The binder covers a stretch of β-sheet on a bacterial DUF1795 domain-containing protein, together with neighbouring loops and a short helix. This surface mixes arginines and acidic residues with exposed aromatic rings. All structures and binding outcomes here come from computation, not experiment.

Target sequence: MRSAPFLLGLALLAAPAGASEKTMPSSDPVSAAARFKGPAGWQRDAGSFGADAFVTFSSGTLRLRVQLLGGKGSRYATAKEFLASPEAKSGGKAAVGKTTTVGRRKFKVYERTSEAPTGAPGAMGPGSSDTVDERFAVVPAGKTFFVLSYSRRNEVPAEAPLDLGVWTKFLASFQPR

Starting minibinder, 63 residues: GLSLRELARRAKEALPRVLGAPELDDGTGRRIGEMDPDKADPAELKRYAPLFEFILRKARELA

Co-folded model of the target and the binder:
């Protein structure tokens, strides 16, 4: 009777596909908690401060950021607490904008133009603006939540409107695990 | 160690060196820049303590 030669080969082929789909991102808590794609060619940085974690994609004066907050040890235990806080209201003018799609769900987008922090390094030469155009969405995920933000530090007062194509594409890629 | 107010004061002093760094959210940086460490709510100082520690560590790395 001949043995079944393909049984060993099939087992080996199945494991790599399953493992890659279930493998947690390796190095930071945000990527462990969500899938997302940063824009091509942007610098990626990740880190944490206490229980709070972040991933930032940056290109010049542009920033896309994911913060993972909430639960014990976070500076904000809940999304409601964050939204009520001076941090979310800094500059006094966070306004509810449109809804937007994050992954396959809709969320409010908060928008503001605010003063840049005092003493900020960067493009502060002649003609530089002291303002930042910002928008963010808050995405609950059980006991934690994400703050997804997109900002530009304005280098001149009359800069063109912020290009939202990058933001929209990033939000479409974002899915909590 | 330092008291929470002294930790906050040192972090605020170091803040200009780390503003613009990709790790620090603009809203978070603005809140810390606006804070008066001597008059701030002690509960808020405690909530921000890990961020103050991060800022000091990051400032040392960039020096």
């Amino acid at each position: 009777m001949r043995s079944a030669p393909f049984l060993l080969g099939l087992a080996l082929l199945a494991a790599p596909a399953g493992a890659s789909e279930k493998t947690m991102p390796s190095s930071d808590p945000v990527s462990a908690a969500a899938r997302f794609k940063g824009p091509a060619g942007w610098q990626r940085d990740a880190g944490s401060f206490g229980a709070d974690a972040f991933v930032t994609f940056s290109s010049g004066t542009l920033r896309l950021r994911v913060q993972l907050l909430g639960g014990k040890g976070s500076r904000y235990a809940t999304a409601k607490e964050f939204l009520a806080s001076p941090e979310a209201k800094s500059g006094g003018k966070a306004a509810v904008g449109k809804t937007t799609t994050v992954g396959r769900r809709k969320f409010k987008v908060y928008e503001r133009t605010s003063e840049a922090p005092t003493g900020a390094p960067g493009a502060m030469g002649p003609g530089s603006s002291d303002t930042v155009d910002e928008r963010f969405a808050v995405v609950p995920a059980g006991k934690t939540f994400f703050v997804l933000s997109y900002s530009r530090r304005n280098e001149v007062p009359a800069e063109a409107p912020l290009d939202l194509g990058v933001w929209t594409k990033f939000l479409a890629s974002f899915q909590p695990r | 160690g330092l008291s929470l107010r002294e930790l906050a004061r040192r972090a605020k002093e170091a803040l200009p060196r780390v503003l613009g760094a990709p790790e620090l959210d603009d809203g978070t940086g603005r809140r810390i820049g606006e804070m008066d460490p001597d008059k701030a709510d002690p509960a808020e100082l405690k909530r921000y303590a890990p961020l103050f520690e991060f800022i000091l560590r990051k400032a040392r790395e960039l020096a």

Each step alters the incumbent, the best design so far, and replacement positions always refer to the binder.

Step 1 combines G to F at position 20 with E to Q at position 23. These loop residues make backbone hydrogen bonds to target R63 and R65, respectively, and the glutamate rests against target F54. Computationally, the variant binds less favorably than the incumbent. It has no reliable pose, and this step alone cannot separate the replacements.

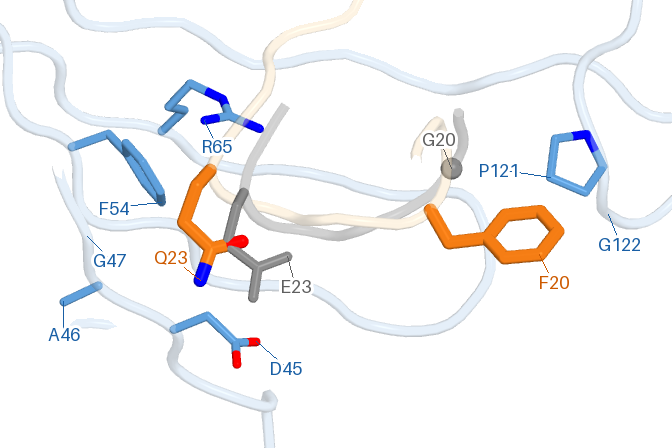
Replacements G to F at position 20 and E to Q at position 23 (old gray, new orange), overlaid on the earlier pose near target D45, F54 and R65 (blue). The close-ups each come from a single predicted structure, whose polar contacts are dashed; the description keeps to bonds found in a majority of the models.

Step 2 changes T to R at position 28, in helix 2, where threonine hydrogen-bonds to target R75 and E87. Predicted binding deteriorates. The new contacts are uncertain, but a long cation probably suits the space beside target R75 poorly.

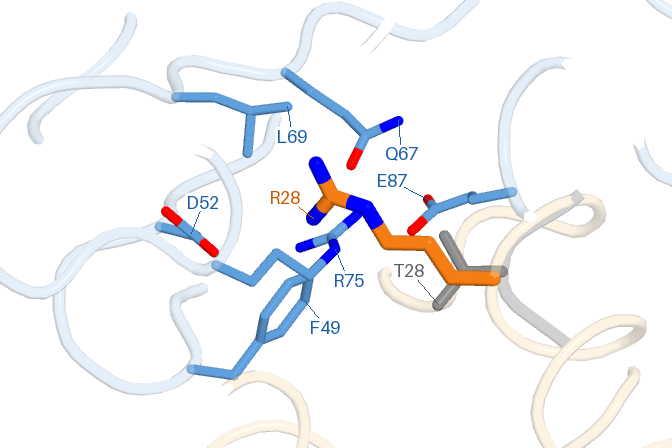
T to R at position 28, overlaid near target R75 and E87.

Step 3 pairs E to Y at position 23 with T to Y at position 28. The glutamate touches target F54 and R65, the threonine target R75 and E87. In a word, the prediction is worse. No dependable pose emerges; either ring may crowd its site.

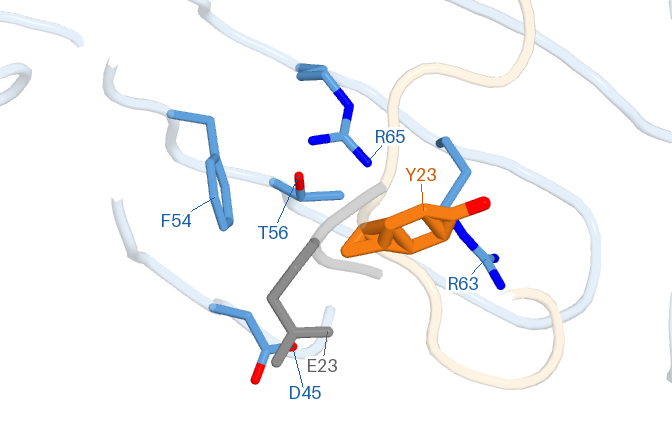
E to Y at position 23, overlaid near target F54 and R65.

Step 4 changes L to N at position 51, where helix 3 lies against target F49. Predicted binding is tentatively reduced. The variant cannot be placed with confidence, but a polar amide is plausibly a poor partner for that ring.

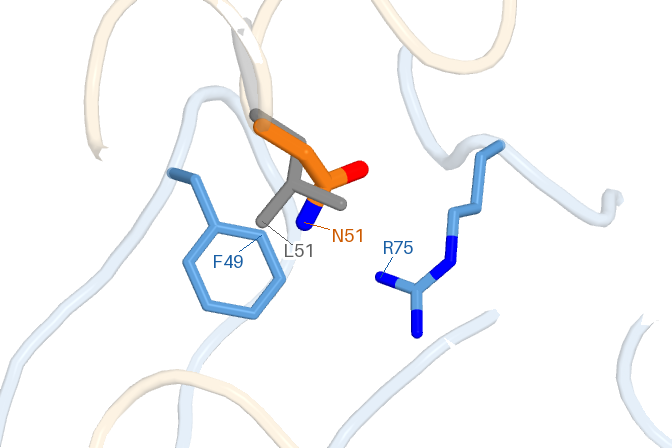
L to N at position 51, overlaid near target F49 and R75.

Step 5 changes L to R at position 24, a loop residue that only grazes target R65. Given this replacement, the binder is expected to bind less well. Its pose is unresolved, though repulsion between the arginines is a possible cause.

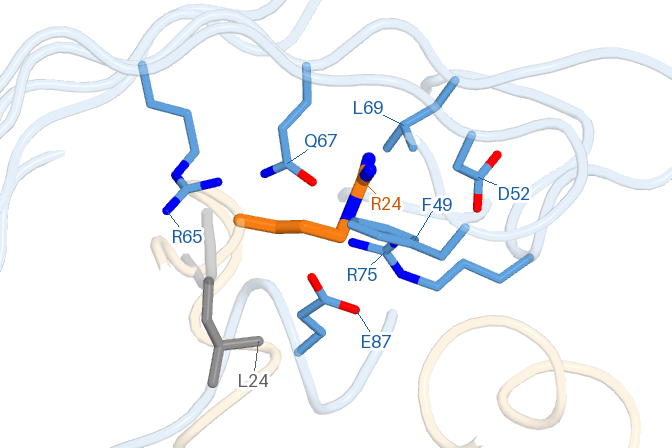
L to R at position 24, overlaid near target R65 and R75.

Step 6 makes G to F at position 20 alone, where the backbone bonds to target R63. The computed verdict is a gain, and this becomes the incumbent. Phenylalanine keeps that bond and lies against target R153, perhaps through cation–π attraction. Binder R30 and R47 also gain packing with target S114 and Y76, respectively. The comparison implicates the glutamine in step 1's loss.

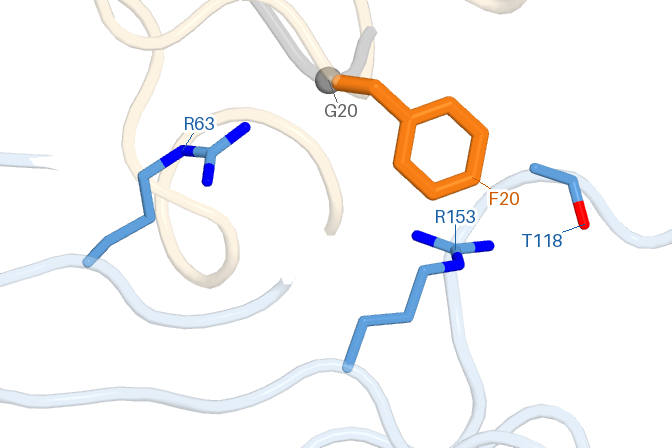
G to F at position 20, with target R63, T118 and R153.

Step 7 combines A to S at position 21 with D to P at position 26. The loop alanine brushes target R63; the helix 2 aspartate touches target V132 and hydrogen-bonds to S151. Computationally, the variant binds far less favorably, with no trustworthy pose. Proline lacks an amide hydrogen and may distort the helix, although the serine could also contribute.

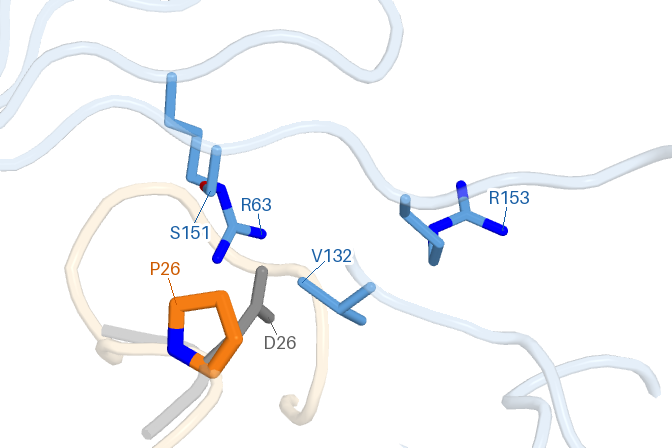
D to P at position 26, with target V132, S151 and R153.

Step 8 changes L to I at position 24, in marginal contact with target R65. Modelled binding deteriorates sharply. The pose is uncertain, and so slight a contact does not explain the loss. Since arginine also fares poorly, the loop may depend on leucine's shape.

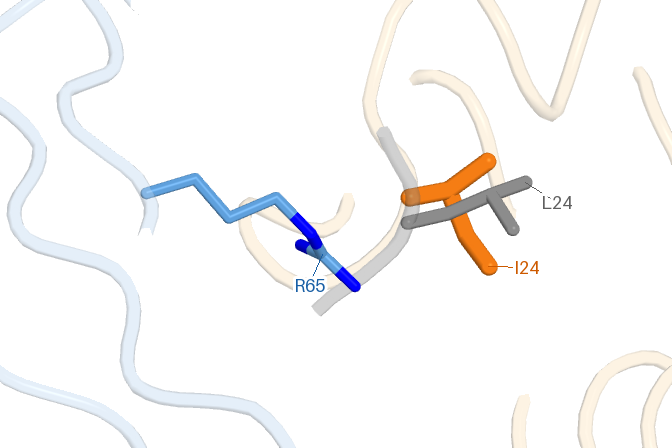
L to I at position 24, overlaid near target R65.

Step 9 combines G to A at position 33, in helix 2, with L to A at position 56, in helix 3. Neither original residue consistently touches the target. The prediction, in a word, is better, and both replacements are kept. Binder A33 just reaches target T118, while binder A56 makes no lasting contact. Contacts explain little here; alanine may steady helix 2 better than glycine, but neither replacement is tested alone.

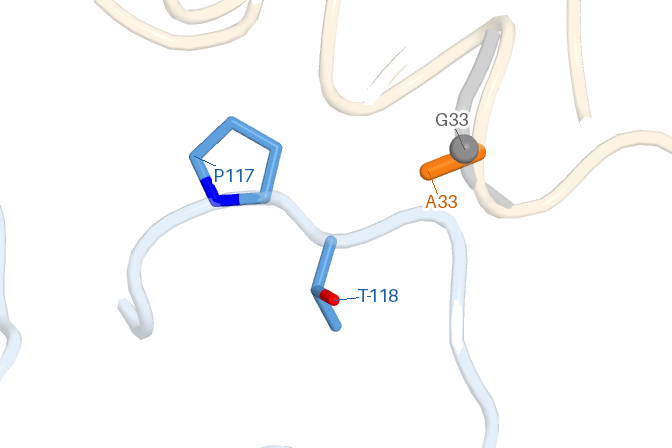
G to A at position 33, with target P117 and T118.

Step 10 changes D to F at position 25, where the loop aspartate forms a salt bridge with target R65 and touches Q67. Predicted binding is, tentatively, much reduced. No reliable pose remains, probably because a bulky neutral ring displaces the arginine's charge partner.

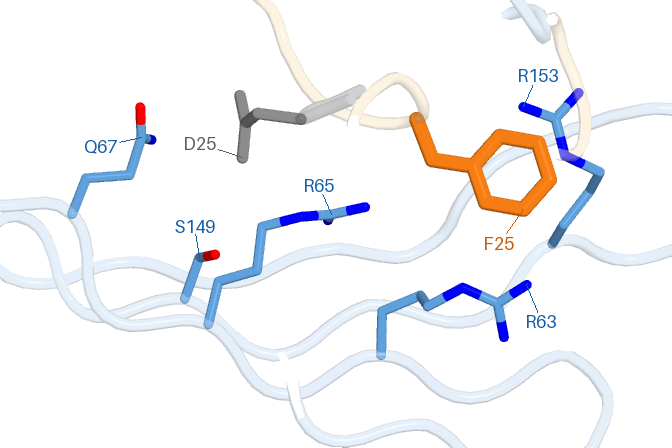
D to F at position 25, overlaid near target R65 and Q67.

Step 11 changes F to Y at position 20, whose ring meets target R153 and whose backbone bonds to target R63. With tyrosine, the binder is expected to bind better, and it becomes the incumbent. Both contacts persist, and a new hydrogen bond to target R153 may explain the gain. Binder D25 also gains a hydrogen bond to target Q67, while binder L19 loses a backbone bond to target R153.

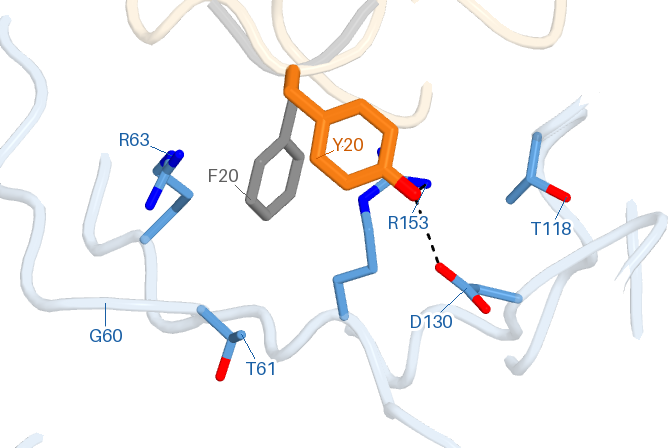
F to Y at position 20, with target R63 and R153.

Step 12 changes Y to N at position 48. This helix 3 tyrosine leans on target R75 and hydrogen-bonds to target Y76 and E87. The computed verdict is a large loss. The new contacts cannot be assigned, but asparagine is probably too short to span those partners.

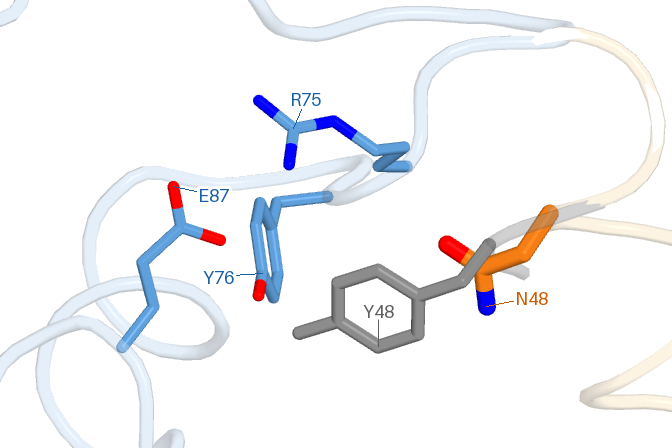
Y to N at position 48, with target R75, Y76 and E87.

Step 13 changes E to R at position 23, which rests on target F54 and makes a backbone bond to target R65. Computationally, the variant binds far less favorably and has no settled pose. Every variant lacking this glutamate loses ground, suggesting that its negative charge helps near the target's arginines.

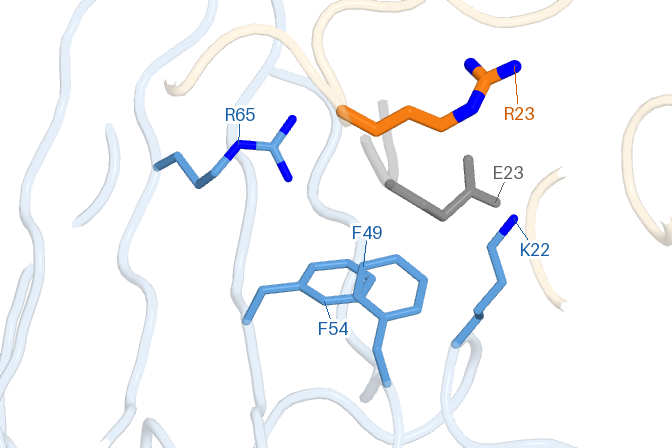
E to R at position 23, overlaid near target K22, F54 and R65.

Step 14 combines D to Y at position 26 with L to F at position 51. The aspartate contacts target V132 and S151 near the like-charged E134; the leucine touches target F49 and R75. Predicted binding improves, and both replacements enter the incumbent. Binder Y26 packs against target R63, V132 and S151, while binder F51 keeps the leucine's partners. Binder A21 gains a backbone bond to target R63, but binder Y20 loses its hydrogen bond to target R153, and binder P50 its contact with target G50. Reduced repulsion and broader aromatic packing could each contribute.

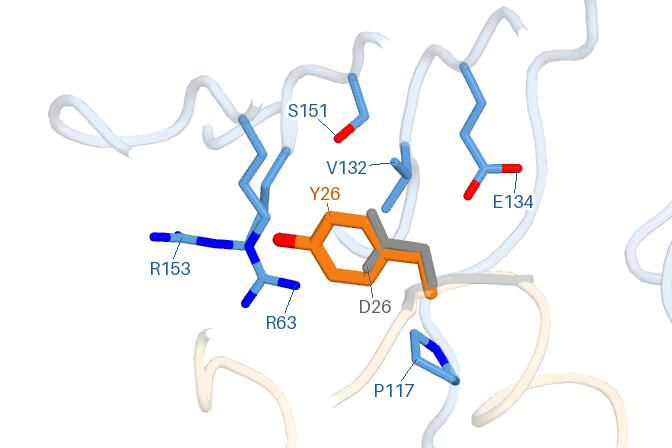
D to Y at position 26, with target R63, V132, E134 and S151.

Step 15 changes E to H at position 34, where helix 2 hydrogen-bonds to the backbone of target G91. In a word, the prediction is neutral, so the incumbent stays. Histidine makes no persistent contact, suggesting that this bond matters little.

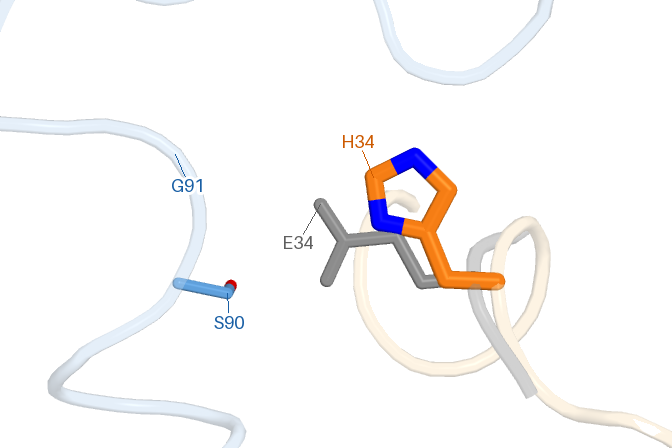
E to H at position 34, with target S90 and G91.

Step 16 combines L to Q at position 19 with F to M at position 54. The loop leucine covers target A116, P117 and T118; the helix 3 phenylalanine meets target F49. Predicted binding is tentatively reduced. Glutamine retains only target P117, methionine still touches target F49, and binder R31 and Y48 lose packing against target E87. Diminished nonpolar contact at either site may be responsible.

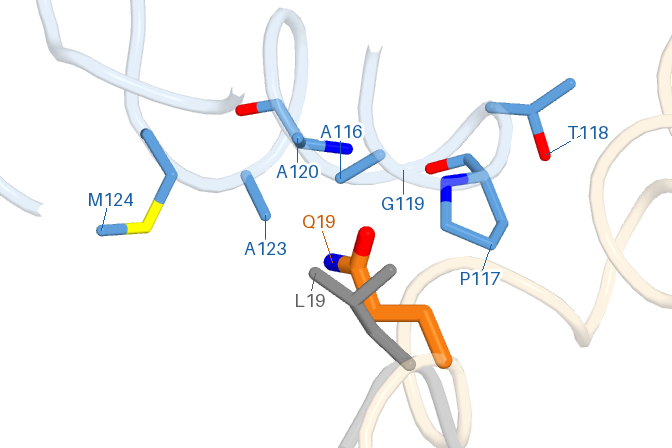
L to Q at position 19, with target A116, P117 and T118.

The best design is that of step 14, which carries Y20, Y26, A33, F51 and A56 and is predicted to bind far better than the starting minibinder.

Final sequence: GLSLRELARRAKEALPRVLYAPELDYGTGRRIAEMDPDKADPAELKRYAPFFEFIARKARELA

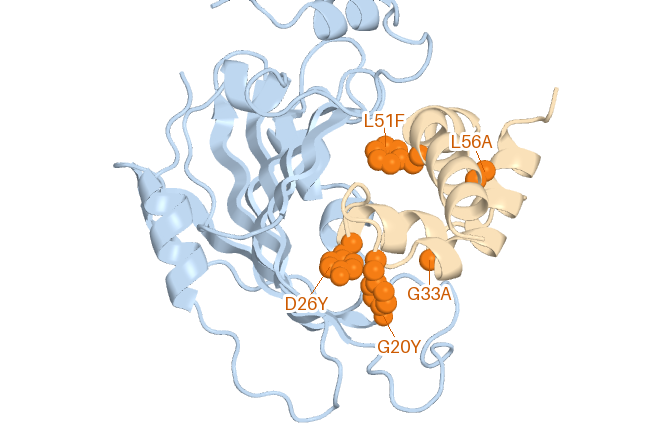
The final complex, with the target pale blue, the binder pale orange and side chains differing from the start as orange spheres.

The predictions favor a binder whose loop at positions 20–24 forms backbone hydrogen bonds with target T56, R63 and R65. They favor an aromatic residue, preferably tyrosine, at position 20 against target R153, along with glutamate at 23, leucine at 24 and an aspartate at 25 paired with target R65. Binder T28 and Y48 supply hydrogen bonds around target R75, Y76 and E87, while nonpolar side chains at binder positions 50, 51 and 54 cover target F49. Support for binder L19 and F54, the rings at 26 and 51, and the alanines at 33 and 56 comes only from paired replacements. The predictions disfavor arginine at 23, 24 or 28, isoleucine at 24, phenylalanine at 25, asparagine at 48 or 51, and possibly proline at 26.